A single histidine was the only aromatic residue in this binding site, a largely helical surface on an MftR C-terminal domain-containing protein from Kutzneria.

Target sequence: MDVPPEVLARLDTIGSALPPLLKAEFEHERDIVLREAATATTTTSLTVLVAKWHGVAAAEARDPGISHRILAETAELLAKEGSGLES

Starting minibinder: DEDEEEDEEEERKLRIIAKIILKRMLIYFGDNPSPEIIKQFLKSQFPYFKNDELDKIVKKFLKVREGPSEENIENFLRAFRKALKKAKKRKRAQ

Structure prediction before any mutation:
């Protein structure tokens, strides 16, 4: 499937709005999703990618560092309660 | 499958995980993605959830998004923890 140019432009906008470490993670996931989209019969993975990372970028714009703080909170909670589950 | 009480430590872990997932979902989907996009995200992250479990989680999440009352938050946490417990039980039975 060919990805619409407006979706590619939106992905570029999202990437530009992310701090460097989140941008690197986004670009990695984007590349996987775009590769899979070439053989896909639906746009679901691409739509989810855009929605998720738009949300991440918006949250970082409002509260820089929020993604890191949530990750640190997760690690702290898992260390305190043990390491039984991964999600 | 009557030993839920012995899993009190497990329940605390599942509740913590559910809280973390809720916070992430509010970041990801706080604006306006459709319920189907949210469901597909959950399916990609938790492929072991059944569709009816996913639908319940999405429904409760949408209520939290409409109003983050304690009741709505607890309903999401309960639905998510139930799905995790059922998925774990299914995995052990396989």
């Amino acid at each position: 499937m060919d990805v619409p140019p407006e979706v590619l432009a939106r992905l570029d906008t999202i990437g530009s709005a992310l701090p460097p470490l989140l941008k690197a993670e986004f670009e990695h996931e984007r590349d996987i999703v775009l590769r899979e989209a070439a053989t896909a019969t639906t746009t679901t993975s691409l739509t989810v990618l855009v929605a998720k990372w738009h949300g991440v970028a918006a949250a970082e714009a409002r509260d820089p560092g929020i993604s890191h703080r949530i990750l640190a909170e997760t690690a702290e909670l898992l260390a305190k309660e043990g390491s039984g589950l991964e999600s | 499958d009557e030993d839920e009480e012995e899993d009190e430590e497990e329940e605390r872990k599942l509740r913590i995980i559910a809280k973390i997932i809720l916070k992430r979902m509010l970041i990801y989907f706080g604006d306006n993605p459709s319920p189907e996009i949210i469901k597909q995200f959950l399916k990609s992250q938790f492929p072991y959830f059944k569709n009816d479990e996913l639908d319940k989680i999405v429904k409760k999440f949408l209520k939290v998004r409409e109003g983050p009352s304690e009741e709505n938050i607890e309903n999401f946490l309960r639905a998510f923890r139930k799905a995790l417990k059922k998925a774990k039980k299914r995995k052990r039975a396989q």

All structures and outcomes here came from computation, not from binding measurements. At the start, the binder's first helix lay along the target from E81 to K52, its loop residue D31 hydrogen-bonded to that histidine, H54, and its second helix covered target T44, T47 and V48. Each round mutated the baseline, the best binder so far.

## Round 1: Positions 12, 28 and 41

R12E, Y28H and F41I together underperformed in silico. Y28 had packed against target K52 and V56, and F41 against V48, while R12 had only grazed E81. The mutant could not be placed reliably, leaving no new contacts to interpret, and was dropped.

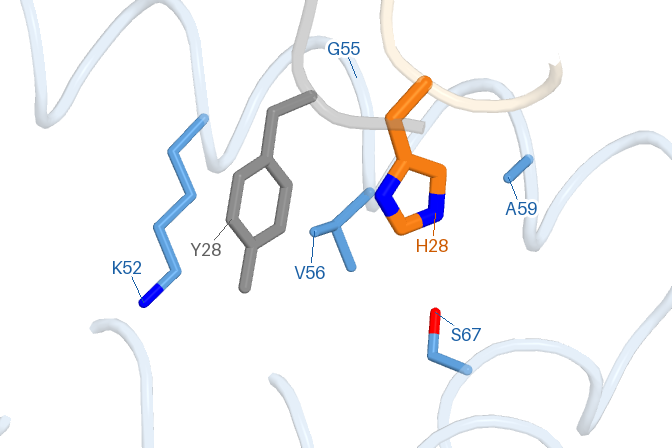
Y28H near target K52 and V56, with the old side chain gray, the new one orange and target residues blue. Only one of the repeated predictions is pictured each time, with dashes for its possible hydrogen bonds; the text goes by what most predictions agree on, which may be fewer bonds.

## Round 2: Position 27

I27L was predicted to bind better and became the baseline. In the first helix, isoleucine had touched target A59, I66 and I70; leucine rested against S67, and nearby binder F29 gained contact with target K52. These side chains are isomers, so the benefit probably came from shape, with leucine branching farther from the backbone.

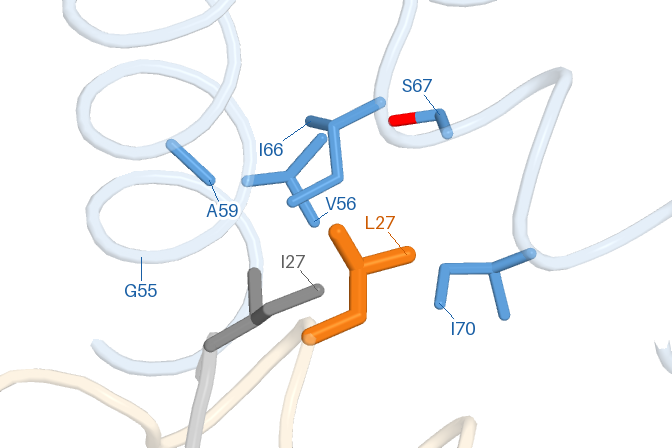
I27L among target A59, I66, S67 and I70.

## Round 3: Positions 24 and 44

With R24L and S44Q, the modelled interaction got stronger, and both were kept. Arginine had brushed target L71, and leucine lightly touched I70 as well, plausibly a better match for these nonpolar neighbours. In the second helix, glutamine reached a hydrogen bond with target S45, where serine had made no lasting contact. Either change could have been responsible.

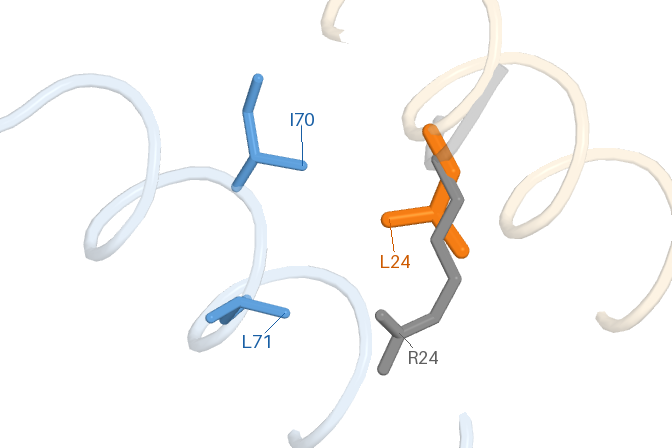
R24L beside target I70 and L71.

## Round 4: Positions 40 and 44

Q40E with Q44K was expected to reduce affinity, so the baseline stayed. Position 40 still packed on target T44, and binder I37 gained contact with V48. However, lysine merely skimmed target V33, E36 and S45, giving up the hydrogen bond to S45, a possible source of the loss.

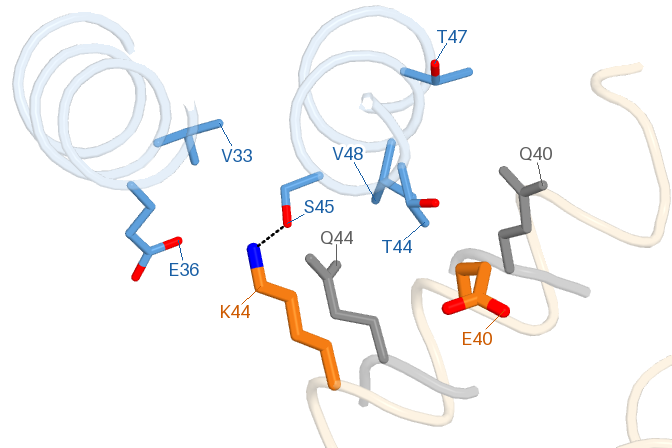
Q44K and Q40E near target E36, T44 and S45.

## Round 5: Positions 12 and 41

R12K and F41L were predicted to be strongly deleterious and were discarded. No dependable complex emerged. R12 had lacked a stable partner, whereas F41 had covered target V48, so suspicion fell on the lost aromatic ring.

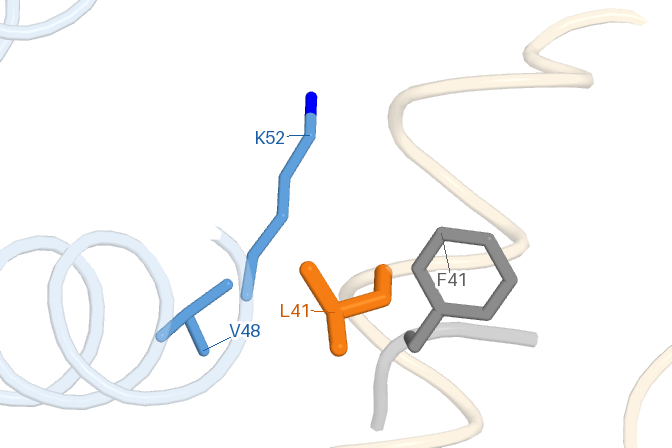
F41L near target V48 and K52.

## Round 6: Positions 2, 13 and 14

E2D, K13F and L14M outperformed the baseline in silico and were carried forward. Position 13, in the first helix, lost its packing on target E81, and none of the new residues held a consistent contact. The contacts did not explain the gain.

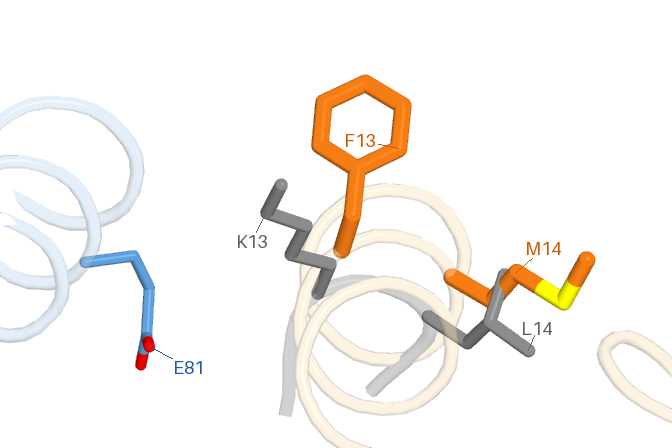
K13F and L14M with target E81.

## Round 7: Positions 9, 27 and 40

E9W, L27Q and Q40I were predicted to bind far worse and were rejected. Position 9 stayed clear of the target, while I40 added V48 to its contact with T44. Q27 kept target I70, reached V56 and hydrogen-bonded to S67. Elsewhere, binder R12 lost a salt bridge it had by now formed with target E81, and F29 left A51. Burying a polar amide may have cost more than its hydrogen bond repaid.

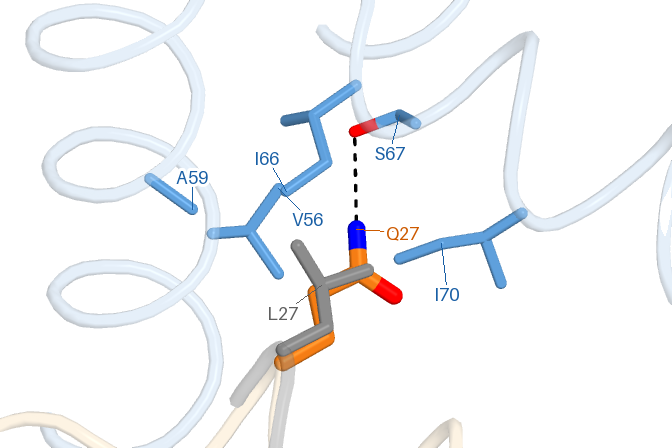
L27Q among target V56, S67 and I70.

## Round 8: Positions 9 and 27

The modelled interaction got weaker with E9W and L27V, and neither was retained. Position 9 again had no regular partner. The shorter valine traded target S67 and I70 for V56 and I66, while binder I20 and K23 lost target L78 and L77, respectively. A smaller side chain at 27 may have seated the helix differently.

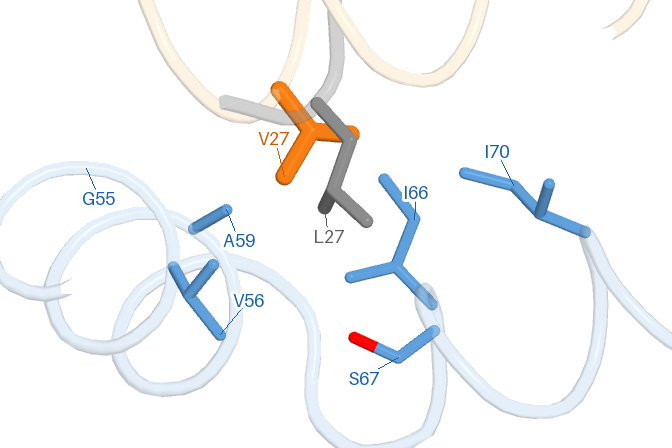
L27V among target V56, I66, S67 and I70.

## Round 9: Positions 28 and 41

Y28H with F41Y underperformed in silico, leaving the baseline unchanged. H28 retained target K52 and V56 and added a hydrogen bond to the K52 backbone. Y41 added K52 to its V48 contact, and binder L27 gained V56. These gains did not account for the outcome, though both substitutions placed polar atoms near nonpolar surface.

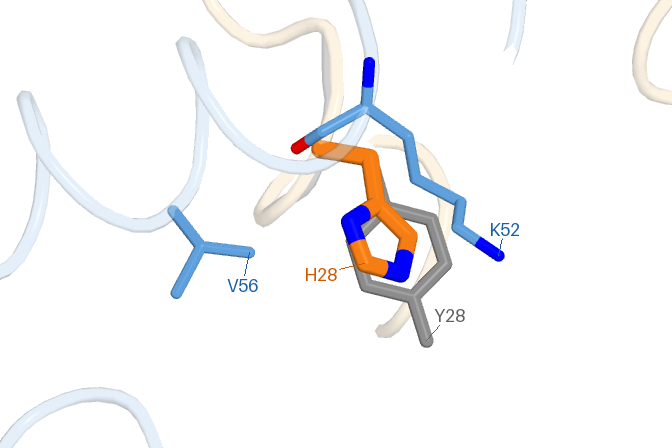
Y28H against target K52 and V56.

## Round 10: Positions 12, 23 and 28

R12I, K23Q and Y28F were expected to reduce affinity sharply and were set aside. F28 packed on target K52 and V56 as tyrosine had, and binder Q44 gained V48. But I12 lost the salt bridge to target E81, and Q23 exchanged lysine's E73 salt bridge and L77 packing for a hydrogen bond to E73. Removing two positive charges opposite glutamates was a likely cause.

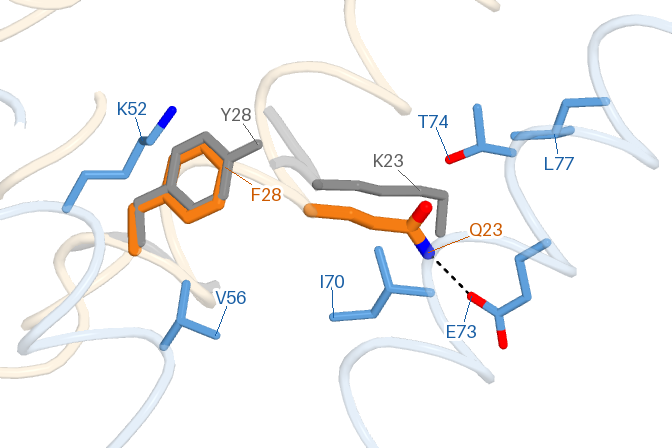
Y28F and K23Q with target K52, V56, E73 and L77.

## Round 11: Positions 27 and 44

L27S plus Q44F was predicted to bind much worse and went no further. L27 had packed on target S67 and I70, while Q44 had lightly touched S45 and V48. The mutant's placement was uncertain, but serine offered little nonpolar surface to replace leucine's.

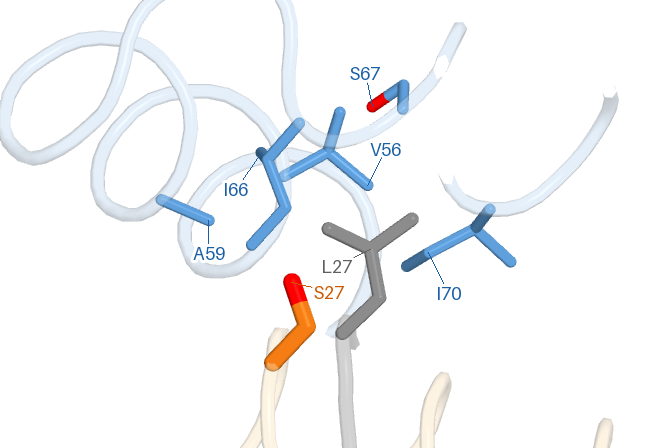
L27S near target S67 and I70.

## Round 12: Position 41

F41I alone was predicted to be strongly deleterious, and phenylalanine stayed. The ring had packed on target V48; with isoleucine, no trustworthy binding arrangement was found. Hydrophobicity was apparently insufficient without the ring's breadth and reach. This fitted rounds 1 and 5, and also round 9, where tyrosine preserved the contact.

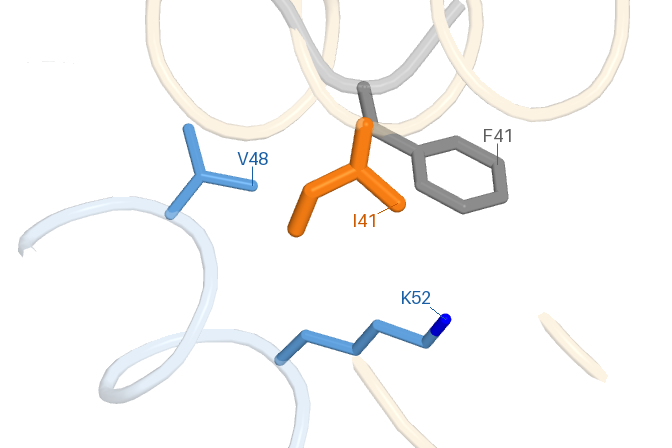
F41I near target V48 and K52.

## Round 13: Positions 40 and 44

Q40H and Q44W made the modelled interaction much weaker and were not adopted. H40 kept the contact with target T44. W44 packed on V48, which glutamine had only brushed, but no longer touched S45, and binder F29 lost target A51. Two rigid rings may have crowded the second helix's face.

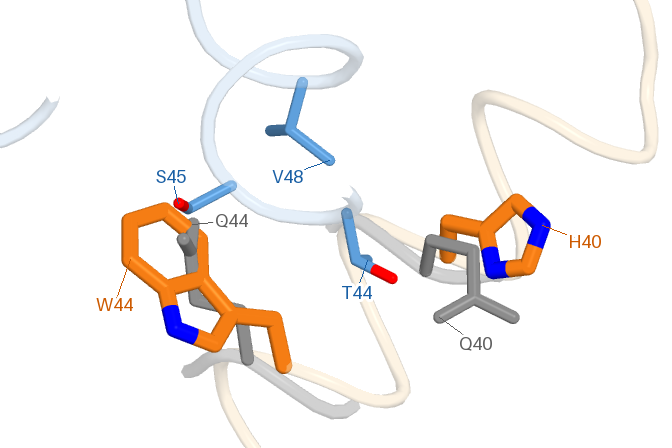
Q40H and Q44W beside target T44, S45 and V48.

## Round 14: Positions 12 and 16

R12N with I16R was predicted to bind worse, so the baseline held. N12 lost the salt bridge to target E81. R16 kept L77 but lost isoleucine's packing on E81, and binder K23 slipped off L77. Moving the positive charge one helical turn evidently did not recreate the pairing.

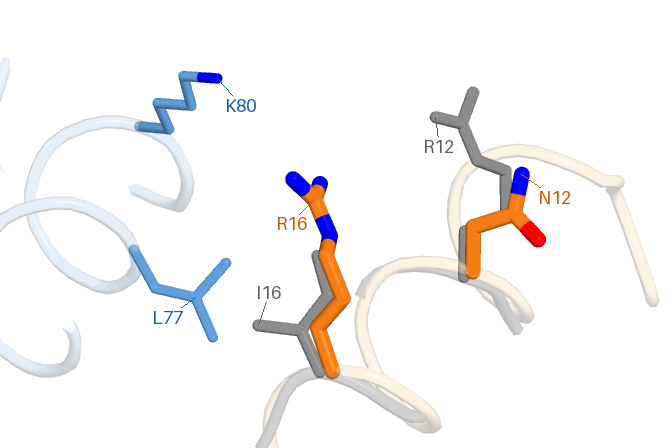
I16R and R12N with target L77 and K80, the old binder laid onto the new pose.

## Round 15: Positions 12 and 29

R12P and F29L underperformed badly in silico and were abandoned. R12 had paired with target E81, and the loop residue F29 had packed on A51. No credible complex remained to inspect. Proline lacks a backbone hydrogen-bond donor and may have disrupted the first helix, though the loss of F29 could also have mattered.

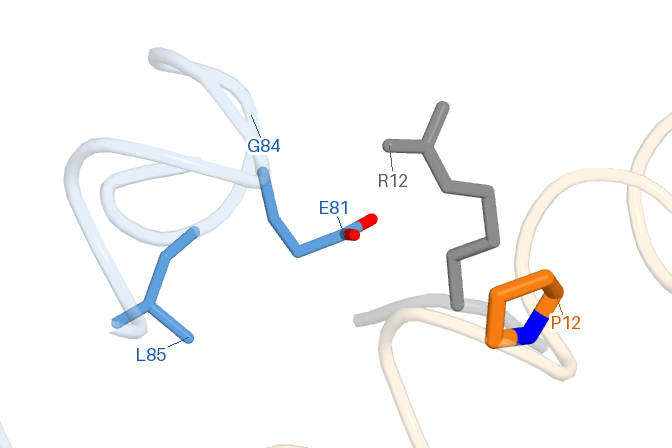
R12P near target E81, G84 and L85.

## Round 16: Positions 16 and 27

I16T and L27Y were expected to reduce affinity and were not kept. T16 retained target L77 and E81, adding a hydrogen bond to E81. Y27 added V56, A59 and a hydrogen bond to S67 to leucine's contacts. Binder I20 and D31 also gained target L77 and H54, respectively. The richer contacts left the decline unexplained.

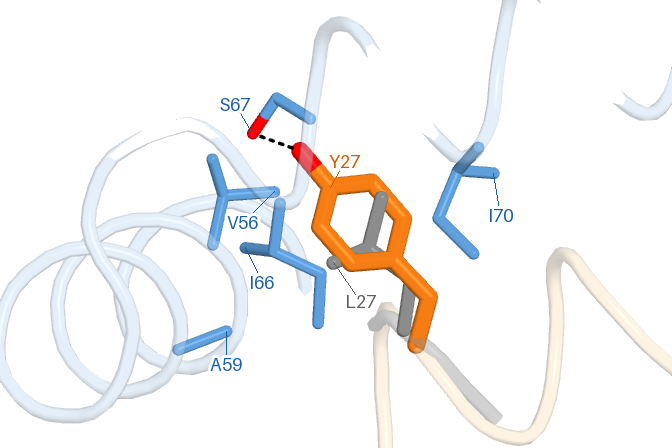
L27Y among target V56, A59, S67 and I70.

## Round 17: Positions 31 and 70

D31E with E70P was predicted to be beneficial and became the baseline. In the loop, D31 had formed a salt bridge with target R62. The longer glutamate preserved it while also packing on H54 and A58, although binder F29 lost A51. Position 70, in the fourth helix, had no persistent target contact before or after. Glutamate's reach was the likelier explanation, but it was not tested alone.

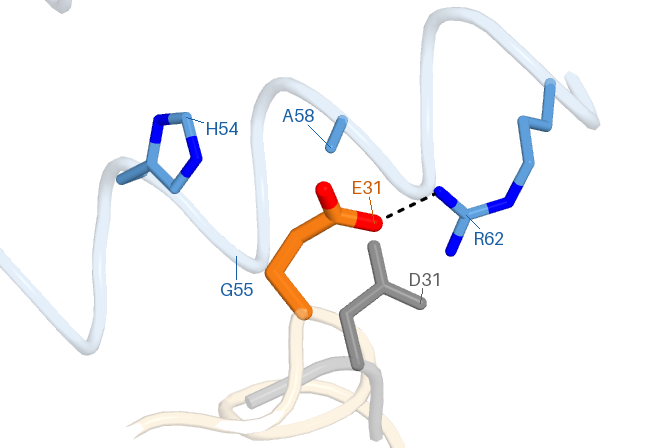
D31E with target H54, A58 and R62.

## Round 18: Positions 9 and 20

With E9A and I20R, the modelled interaction became far weaker, and both were rejected. A9 lost glutamate's contact with target L85. I20 had packed on T74 and L78, whereas arginine only grazed T74. The binder shifted: I37 gained target V48, but I16 lost E81, and K23 lost packing on E73 and L77. A long, charged side chain probably suited this nonpolar patch poorly.

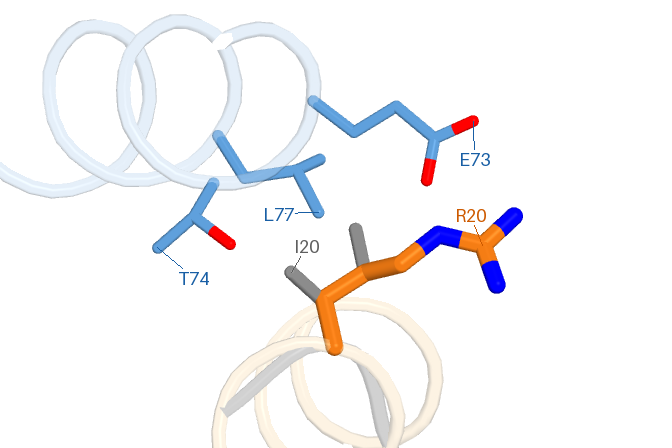
I20R near target E73, T74 and L77, the old binder laid onto the new pose.

## What the target wanted

The best design came from round 17 and carried E2D, K13F, L14M, R24L, I27L, D31E, S44Q and E70P. It had a confidently modelled interface and was predicted to bind far better than the start.

Final sequence: DDDEEEDEEEERFMRIIAKIILKLMLLYFGENPSPEIIKQFLKQQFPYFKNDELDKIVKKFLKVREGPSPENIENFLRAFRKALKKAKKRKRAQ

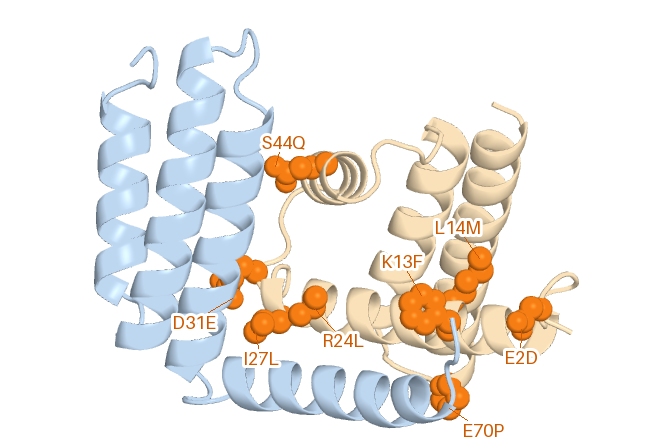
The final complex, with the target pale blue, the binder pale orange and side chains that differ from the start as orange spheres.

The predictions favored a nonpolar face on the binder's first helix: I16 on target L77, I20 on T74 and L78, L27 on S67 and I70, and Y28 on K52 and V56. In the second helix, they favored phenylalanine at 41 over target V48, flanked by glutamines at 40 and 44 facing T44 and S45. Complementary charges bordered this packing, with binder K23 opposite target E73, E31 opposite R62 and, in some models, R12 opposite E81.

The clearest evidence from single mutations supported leucine at 27 and phenylalanine at 41; the other preferences rested on combinations. The predictions disfavored aliphatic replacements at 41, arginine at 16 or 20, large rings at 44 and removal of the bordering positive charges. At 27, smaller, polar and aromatic replacements all appeared in poorer designs, even when they added a hydrogen bond.